# Side-chain changes in a minibinder against an actinomycete folate-pathway kinase

The binder covers a surface of strands, short helices and loops in the C-terminal half of its target, 2-amino-4-hydroxy-6-hydroxymethyldihydropteridine diphosphokinase from Actinomycetota. Nonpolar side chains lie among polar and charged ones on this surface.

Target sequence: MSAPRRAYLGLGSNEGDRLVLLQDAIDGLGATPGVKVADVSPVYETEPVGGPPQGEYLNAVVAVDTTLSPRDLLDVAKRLEGDAGRDPAGERWGPRPLDIDIVLVGHELVNEPDLVVPHERLFERHFVLAPLADLDPALAVVPRGGWRGVERTTLLLSLPATQ

Starting binder, 88 residues: MKNLLEKLDKFYKELSKDYPDVAESEDFKKVYEKLSKLFEAGPDPEAAVDVFADFIDSTSLRVILYTILRSVLPPEELKKFAEKVNNQ

Backbone model:
Amino acid sequence: MSAPRRAYLGLGSNEGDRLVLLQDAIDGLGATPGVKVADVSPVYETEPVGGPPQGEYLNAVVAVDTTLSPRDLLDVAKRLEGDAGRDPAGERWGPRPLDIDIVLVGHELVNEPDLVVPHERLFERHFVLAPLADLDPALAVVPRGGWRGVERTTLLLSLPATQ
Amino acid sequence: MKNLLEKLDKFYKELSKDYPDVAESEDFKKVYEKLSKLFEAGPDPEAAVDVFADFIDSTSLRVILYTILRSVLPPEELKKFAEKVNNQ
């Protein structure tokens, strides 16, 4: 078996109980064979591109140790996104309110239409860079004047209880 | 691929305009200088892999390098680069 590699996943939610949805994603990742959640960043509130002027997203980054390929991680992410849009009682809710992005997977380089790793235009996306830098400052260059369009919150996320 | 220096210069100018803090960072300067010298000697995807290996221990440098290469290399050359790196 291959040794696990460090990966980073971006989490975002802009509808519903946003913090619960982020925590459910973290718990779902921890329940995935071949994935262990190693750390979770502070939570940021960000302004959506092209949306209202007030912040609507909560964003965080999760560090995982994984034996999965980038493609397999994407499949997990898509499943968890789908679960977040589903009523447990079997009725469908509206749009899926959870986004999970693959940011980094070890040293992997992937350039496919539906999967780009490292994340496309990462250096522009402060809602990923700010929480990523909190997990490891060597992973991002902090711009002069600080992060823009994001505000660190006092909201907390937890490692999964079991993995 | 004799226009790689021109594409690299264009990338730098756009980055400097839109994201000056990144363009002025030591990490970006290191990657940019190595790629500039490499492309001056002639386009060589194998030599770009060697530059990537020099930065293997710095995620920031690797992200910058790959972002530049994605912007300046043709897709088939980028795929060859990614395959070689991923087999390291």
């Amino acid at each position: 078996m291959s040794a696990p590699r460090r990966a980073y996943l971006g989490l975002g939610s802009n509808e519903g109980d946003r913090l619960v949805l982020l925590q459910d994603a973290i718990d779902g990742l921890g329940a995935t064979p071949g994935v262990k959640v190693a750390d979770v960043s502070p939570v940021y509130e960000t302004e959506p591109v092209g949306g209202p002027p007030q912040g609507e997203y909560l964003n965080a980054v999760v560090a995982v140790d994984t034996t999965l390929s980038p493609r397999d991680l994407l499949d997990v992410a898509k499943r968890l996104e789908g679960d977040a849009g589903r009523d447990p009682a079997g009725e469908r809710w509206g749009p899926r309110p959870l986004d999970i992005d693959i940011v980094l997977v070890g040293h992997e380089l992937v350039n496919e239409p539906d999967l780009v790793v490292p994340h496309e235009r990462l250096f522009e996306r402060h809602f990923v860079l700010a929480p990523l830098a909190d997990l490891d400052p060597a992973l991002a260059v902090v711009p002069r004047g600080g992060w823009r369009g994001v505000e660190r919150t006092t909201l907390l996320l937890s490692l999964p209880a079991t993995q | 691929m004799k226009n790689l220096l021109e594409k690299l210069d264009k990338f730098y100018k756009e980055l400097s305009k839109d994201y000056p803090d990144v363009a002025e960072s030591e990490d970006f300067k290191k990657v940019y200088e190595k790629l500039s010298k490499l492309f001056e000697a002639g386009p060589d995807p194998e030599a770009a892999v060697d530059v990537f290996a020099d930065f293997i221990d710095s995620t920031s440098l690797r992200v910058i390098l790959y972002t530049i290469l994605r912007s300046v290399l043709p897709p088939e050359e980028l795929k060859k680069f990614a395959e070689k790196v991923n087999n390291q």

All structures, and all judgments of whether binding rises, falls or holds, are computed rather than measured. Each round alters the parent sequence, meaning the best design up to that point, and is compared with it.

## Round 1: T59P

Checked in silico, T59P looks like a wash. Binder Thr59, in helix 5, rests against target Leu104 and Leu139, whereas proline keeps only Leu139. Proline often disrupts helices but is probably tolerated here because it falls at the start of one. The parent sequence is retained.

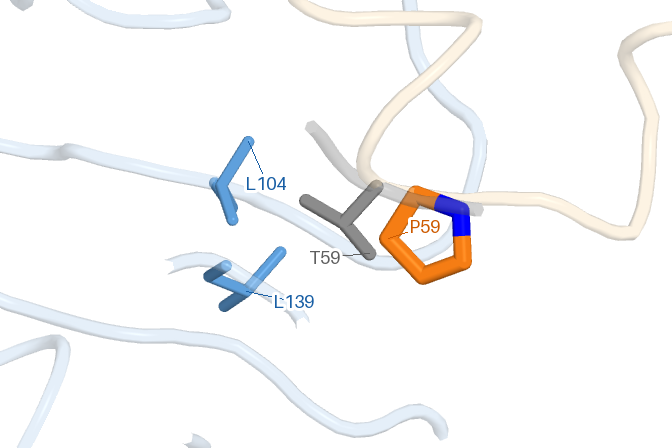
T59P near target Leu104 and Leu139, with the old side chain gray, the new one orange and target residues blue. Here and below, any dashes link polar atoms that lie close in one sampled model; a bond that most other predictions lack is treated as absent in the text.

## Round 2: D27E/I56V

The predicted binding verdict for D27E/I56V is steady. In binder helix 3, the longer Glu27 settles against target Val141, which aspartate only grazes. At loop position 56, the shorter valine gives up most of isoleucine's contact with target His107. The effects may cancel or may both be small, and neither change is kept.

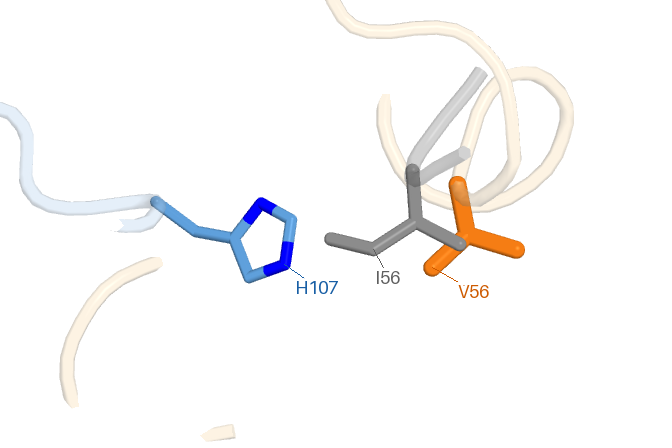
I56V beside target His107.

## Round 3: R62K/L78I

The R62K/L78I variant is expected to keep the binding strength of the parent sequence. Binder Arg62, in helix 5, lies against target His107, while lysine only brushes His107 and Gly106. In helix 6, Ile78 meets target Asn111 as leucine does. Binder Val63 gains contact with target Phe123, and binder Tyr66 a hydrogen bond to the target Val110 backbone. These conservative changes preserve charge and are not adopted.

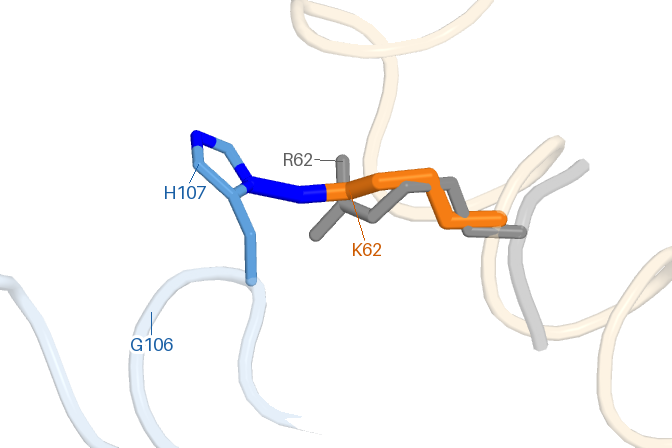
R62K beside target Gly106 and His107.

## Round 4: E24H/N86G

With E24H/N86G applied, binding is presumably reduced. In the parent sequence, Glu24 of helix 2 forms a salt bridge with target Arg144, and Asn86 of helix 6 hydrogen-bonds to the backbone of target Leu109. Histidine lacks the negative charge and glycine has no side chain, so either could be responsible. The variant cannot be placed reliably on the target and is discarded.

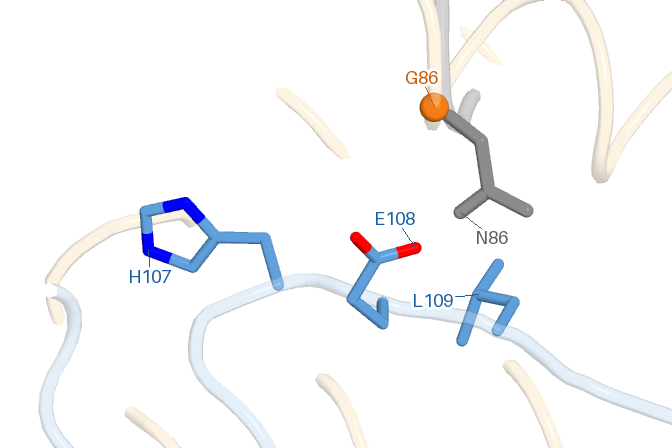
N86G near target His107, Glu108 and Leu109.

## Round 5: S58N/R62E

In silico, S58N/R62E looks like a binder upgrade. Binder loop position 58 makes no lasting target contact as serine or asparagine. Glu62 hydrogen-bonds to target His107, where arginine simply lies alongside it. A carboxylate is a plausible partner for histidine, although the round does not separate the changes.

Binder Val63 trades target Leu122 for Phe123, binder Leu15 loses target Phe123, and binder Ala82 loosens from target Leu109. The variant becomes the parent sequence.

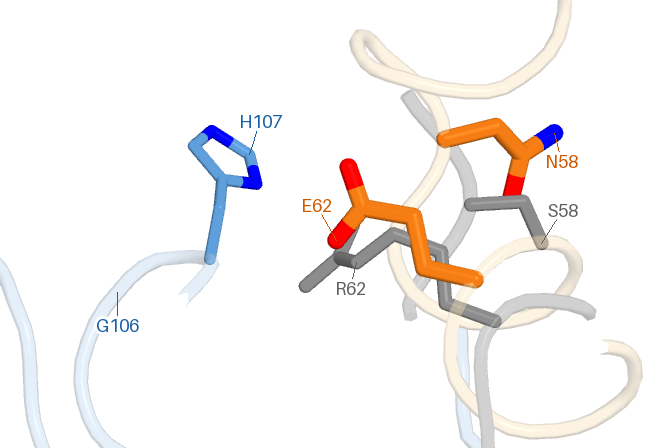
R62E and S58N with target Gly106 and His107.

## Round 6: E14K/D21E/T67L/A82V

For E14K/D21E/T67L/A82V, the computed verdict is greatly improved binding. In binder helix 5, Leu67 keeps threonine's contact with target Phe123 and also reaches Glu120. In helix 6, Val82 sits against target Leu109, which alanine scarcely reaches. Position 14 in helix 1 has no stable target contact before or after, and position 21 in helix 2 loses a faint one with target Val141.

Binder Tyr19 adds contacts with target Leu129 and Val142, and binder Tyr66 bonds to the target Val110 backbone. Fuller burial of nonpolar surface is a reasonable explanation, though no single change can be credited. All four are carried forward.

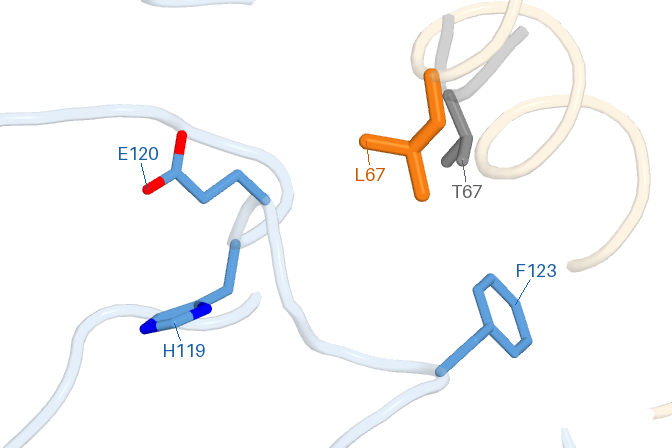
T67L with target His119, Glu120 and Phe123.

## Round 7: V22R/V63F/V85S/N86H

The V22R/V63F/V85S/N86H variant is predicted to lose much of the parent sequence's binding strength. No dependable bound structure emerges, so only the old contacts offer clues. Binder Val63, in helix 5, fits against target Pro118 and Phe123, where phenylalanine may be too bulky. In helix 6, serine replaces the nonpolar Val85 on target Leu109, and histidine replaces the Asn86 that bonds to its backbone. Arg22 in helix 2 puts a charge where valine skims target Val141. The set is dropped.

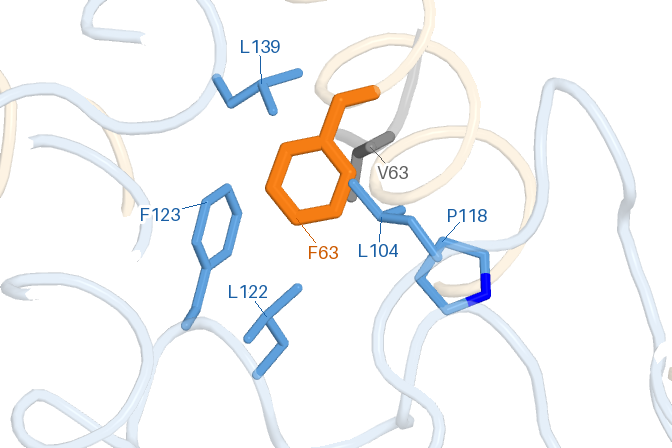
V63F among target Leu104, Pro118, Leu122, Phe123 and Leu139.

## Round 8: T59L/S60I/S71G/V82I

With T59L/S60I/S71G/V82I, modelled binding is sharply reduced, and the variant's position on the target is uncertain. In the parent sequence's helix 5, Thr59 meets target Leu139, Ser60 lightly touches Phe123, Ala138, Leu139 and Val141, and Ser71 has no persistent partner. Binder Val82 rests on target Leu109. Enlarging several interface side chains together could cause crowding, and glycine could destabilize the helix, but the cause is unresolved. The parent sequence stays.

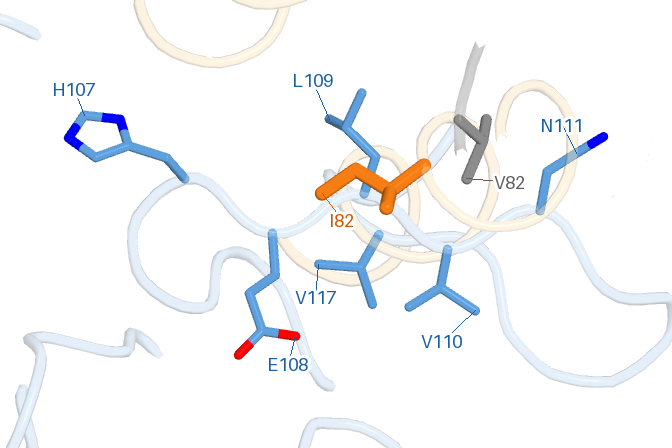
V82I with target His107, Glu108, Leu109, Val110, Asn111 and Val117, the variant laid onto the earlier design's pose.

## Round 9: K84E

Tested computationally, K84E appears neutral. Neither lysine nor glutamate at this position in binder helix 6 engages the target consistently, which probably explains why reversing the charge matters little. The change is not kept.

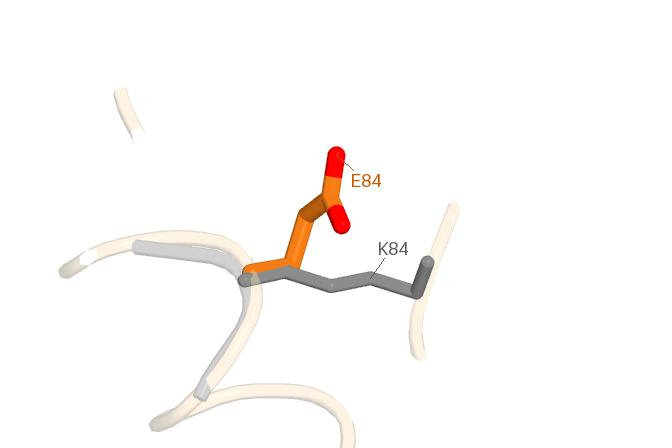
K84E, with no target residue close enough to be drawn.

## Round 10: I56Y

The predicted verdict on I56Y is worsened binding. Tyrosine in this binder loop lies against target His107 just as isoleucine does, so the contacts do not explain the decline. Since valine is tolerated in round 2, the large ring may be an awkward fit. Ile56 remains.

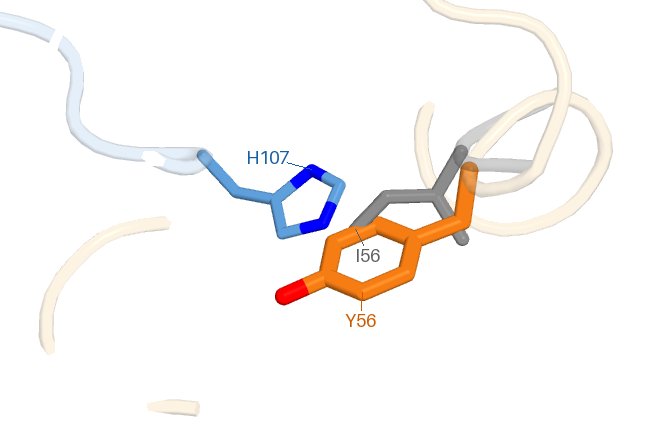
I56Y beside target His107.

## Round 11: S60I

The interaction made by the S60I variant is predicted to gain strength over the parent sequence. Binder Ser60 only skirts a nonpolar patch, whereas isoleucine packs against target Leu139 and Val141. Binder Arg70 also gains contact with target Asn111. Replacing a small hydroxyl-bearing side chain with a branched hydrocarbon probably fills the space better.

The same change belongs to the unfavorable set in round 8, so that loss likely reflects its companions or the combination. S60I joins the parent sequence.

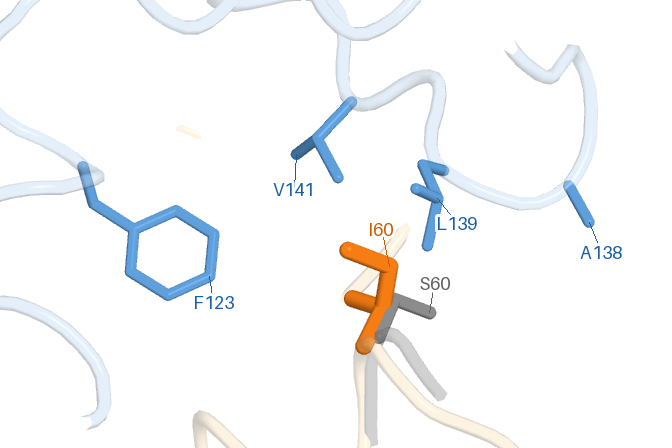
S60I with target Phe123, Ala138, Leu139 and Val141.

## Round 12: E62M/I64L

With E62M/I64L applied, binding is presumably maintained. In binder helix 5, Met62 stays against target His107 without glutamate's hydrogen bond, and Leu64 meets target Phe123 as isoleucine does. Binder Thr59 regains target Leu104, while binder Arg70 stops packing against target Asn111. The hydrogen bond at 62 thus seems dispensable here, and shedding arginine's positive charge may have mattered more in round 5. Neither change is adopted.

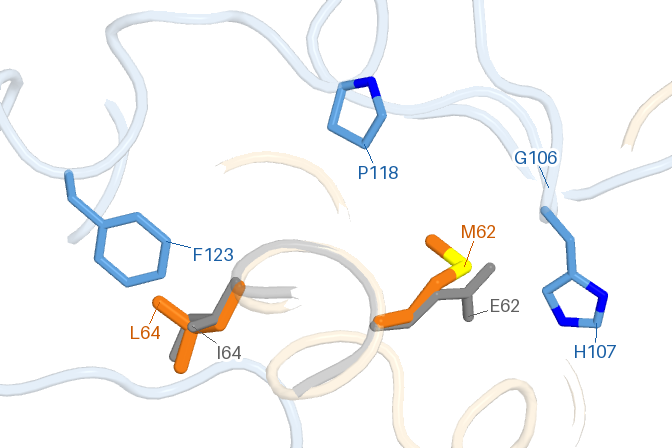
E62M and I64L with target Gly106, His107, Pro118 and Phe123.

## Round 13: K17Q/Y19F

In silico, K17Q/Y19F looks like an even trade. Position 17 in binder helix 1 bonds to target Arg144 through the backbone, which glutamine preserves. In the following loop, Phe19 loses tyrosine's hydrogen bond to the target Phe123 backbone but keeps its contacts with Phe123, Leu129, Val141, Val142 and Pro143. The ring appears to matter more than the hydroxyl. The parent sequence is unchanged.

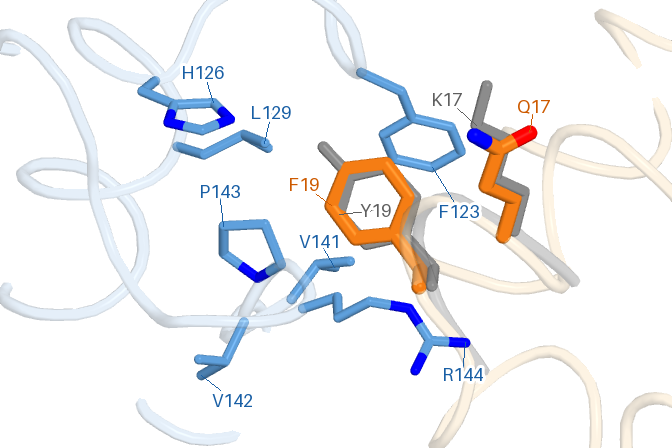
Y19F and K17Q with target Phe123, His126, Leu129, Val141, Val142, Pro143 and Arg144.

## Round 14: I56V/I60V/E62I/R70I

For I56V/I60V/E62I/R70I, the computed verdict is much worse binding. Binder Arg70, in helix 5, hydrogen-bonds to target Asn111, forms a salt bridge with Glu120 and lies against both, along with Val116. Isoleucine retains only nonpolar contact with Glu120.

Binder Val60 still meets target Leu139 and Val141, with less bulk. At target His107, binder Ile62 keeps contact but loses the hydrogen bond, Val56 exchanges packing for a backbone hydrogen bond, and Thr59 gains a hydrogen bond. Binder Tyr19 loses target Leu129. The missing arginine is a plausible cause, though not an isolated one, and the set is rejected.

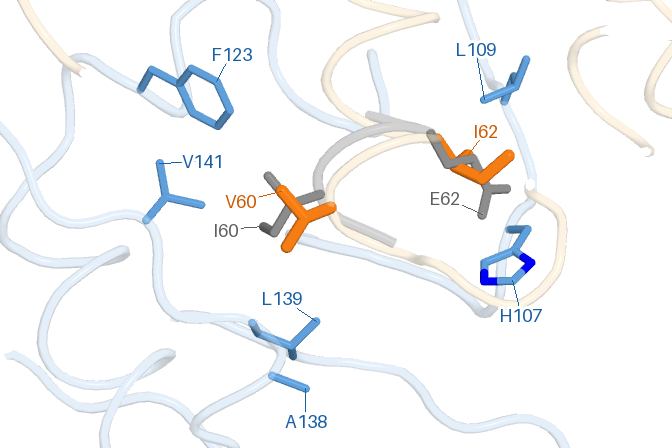
I60V and E62I with target His107, Leu109, Phe123, Ala138, Leu139 and Val141.

## Round 15: F52S/I60M

The F52S/I60M variant is expected to bind more weakly than the parent sequence. Binder Phe52, in helix 4, covers target Leu109, and serine leaves no stable contact there. Met60 keeps target Leu139 and Val141 and adds Phe123. Binder Tyr66 and Arg70 lose packing against target Val117 and Asn111, respectively. Removing the aromatic ring seems the likelier cost, although flexible methionine may contribute. Both changes are discarded.

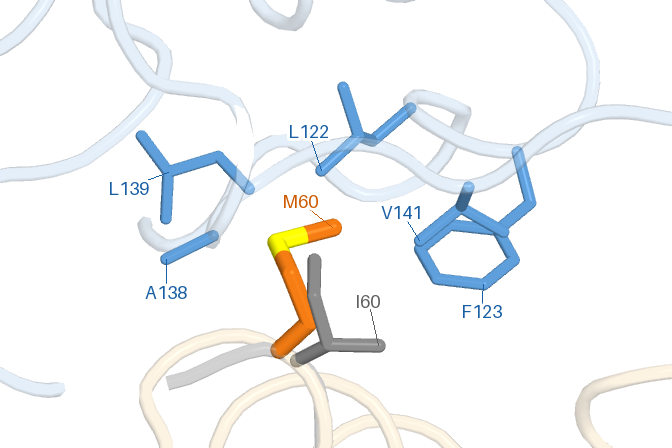
I60M with target Leu122, Phe123, Ala138, Leu139 and Val141.

## Round 16: Y19N/S36K/V51L/I56S

With Y19N/S36K/V51L/I56S, predicted binding is reduced. Binder Asn19 only grazes target Phe123 and Glu124, surrendering tyrosine's broad nonpolar contact and hydrogen bond. The backbone bonds from binder Ser16, Lys17 and Asp18 to target Arg144 also disappear, suggesting that the ring holds this segment in place.

Binder Ser56 hardly reaches target His107, and positions 36 (helix 3) and 51 (helix 4) have no regular target contact in either form. New contacts from binder Glu21 to target Pro143, and from binder Val22 and Ile60 to target Phe123, apparently do not compensate. The parent sequence stands.

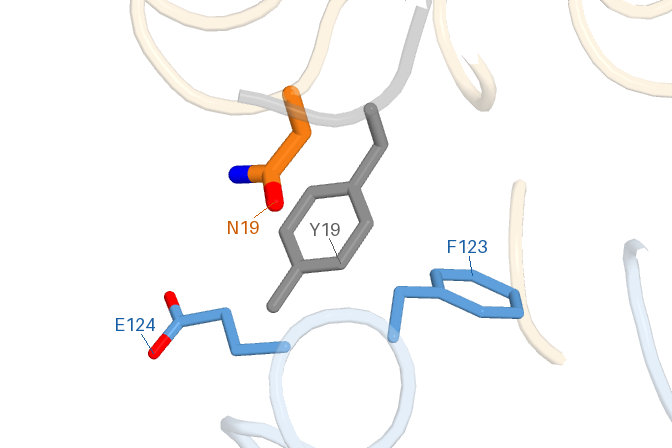
Y19N with target Phe123 and Glu124, the old binder laid onto the new pose.

## Round 17: F52Q/L78R

Checked in silico, F52Q/L78R looks like a major downgrade. Binder Gln52, like serine, loses phenylalanine's contact with target Leu109. Arg78 lies against target Asn111, which leucine by now only brushes, while binder Arg70 stops packing against target Glu120. Both polar replacements of Phe52 accompany a predicted loss, which suggests a need for hydrophobic bulk, though neither is tested alone. The variant is set aside.

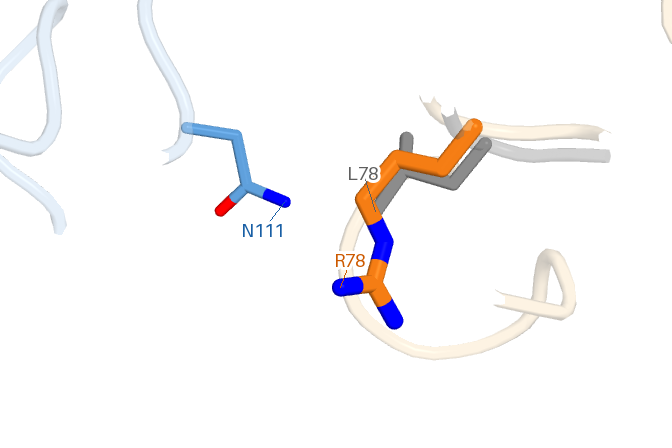
L78R beside target Asn111.

## Round 18: D18E/R70M

The modelled verdict for D18E/R70M is worsened binding. In binder helix 1, Glu18 keeps the backbone bond with target Arg144 and adds contact with Pro143 and a salt bridge to Arg148. Binder Lys14 also pairs with target Glu124.

Met70, however, keeps only packing against target Glu120, losing the salt bridge and the contacts with Asn111 and Val116. Binder Tyr19 and Tyr66 lose target Leu129 and Val117, respectively. Together with round 14, this suggests that arginine's polar interactions are hard to replace with a nonpolar side chain. Neither change is kept.

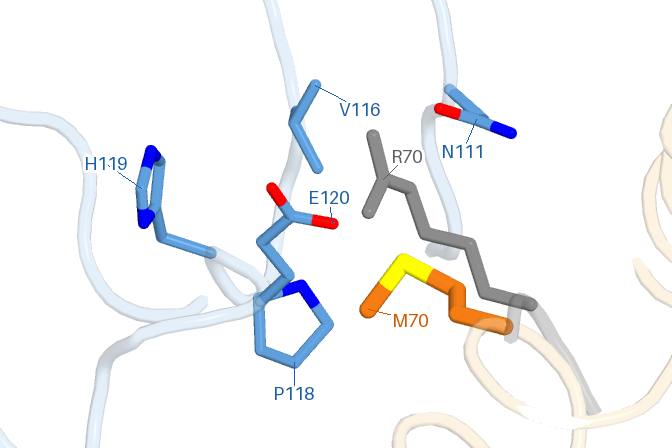
R70M with target Asn111, Val116, Pro118, His119 and Glu120.

## What the target wants from a binder

The best design is the round 11 sequence, carrying E14K/D21E/S58N/S60I/R62E/T67L/A82V. It is predicted to bind far better than the starting binder, with a confidently modelled interface.

Final binder: MKNLLEKLDKFYKKLSKDYPEVAESEDFKKVYEKLSKLFEAGPDPEAAVDVFADFIDNTILEVILYLILRSVLPPEELKKFVEKVNNQ

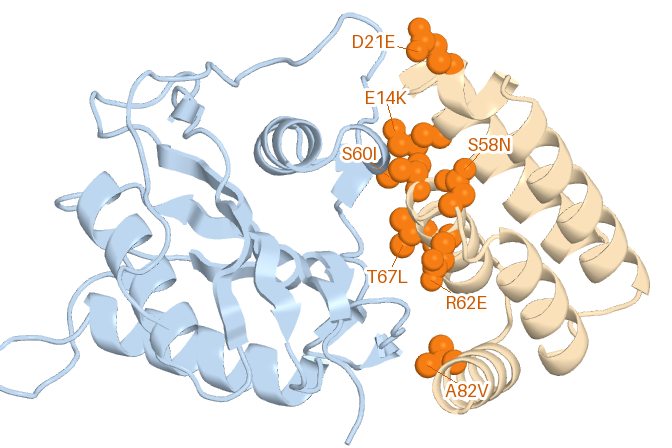
The whole final complex, with the target pale blue, the binder pale orange and side chains that differ from the start as orange spheres.

The predictions favor hydrophobic cover on three neighboring parts of the target. Target Leu109 is enclosed by binder Phe52, Tyr66, Phe81, Val82 and Val85. Target Phe123 is met by aliphatic binder residues Val63, Ile64 and Leu67, and by an aromatic ring at 19, either tyrosine or phenylalanine, that extends to target Leu129 and residues 141–143. Target Leu139 and Val141 suit isoleucine at binder position 60, the only improvement traced to a single change.

Around these patches, the favored design keeps binder Arg70 against target Asn111 and Glu120, binder Asn86 on the target Leu109 backbone, and the backbone of binder residues 16–18 against target Arg144. Beside target His107, the models accept glutamate or methionine at binder position 62 and a modest branched side chain at 56.

The predictions disfavor tyrosine at binder position 56. With less certainty, because these changes come in groups, they also disfavor polar residues at 19 and 52, nonpolar residues at 70, loss of Asn86, and enlarging several tightly placed side chains at once.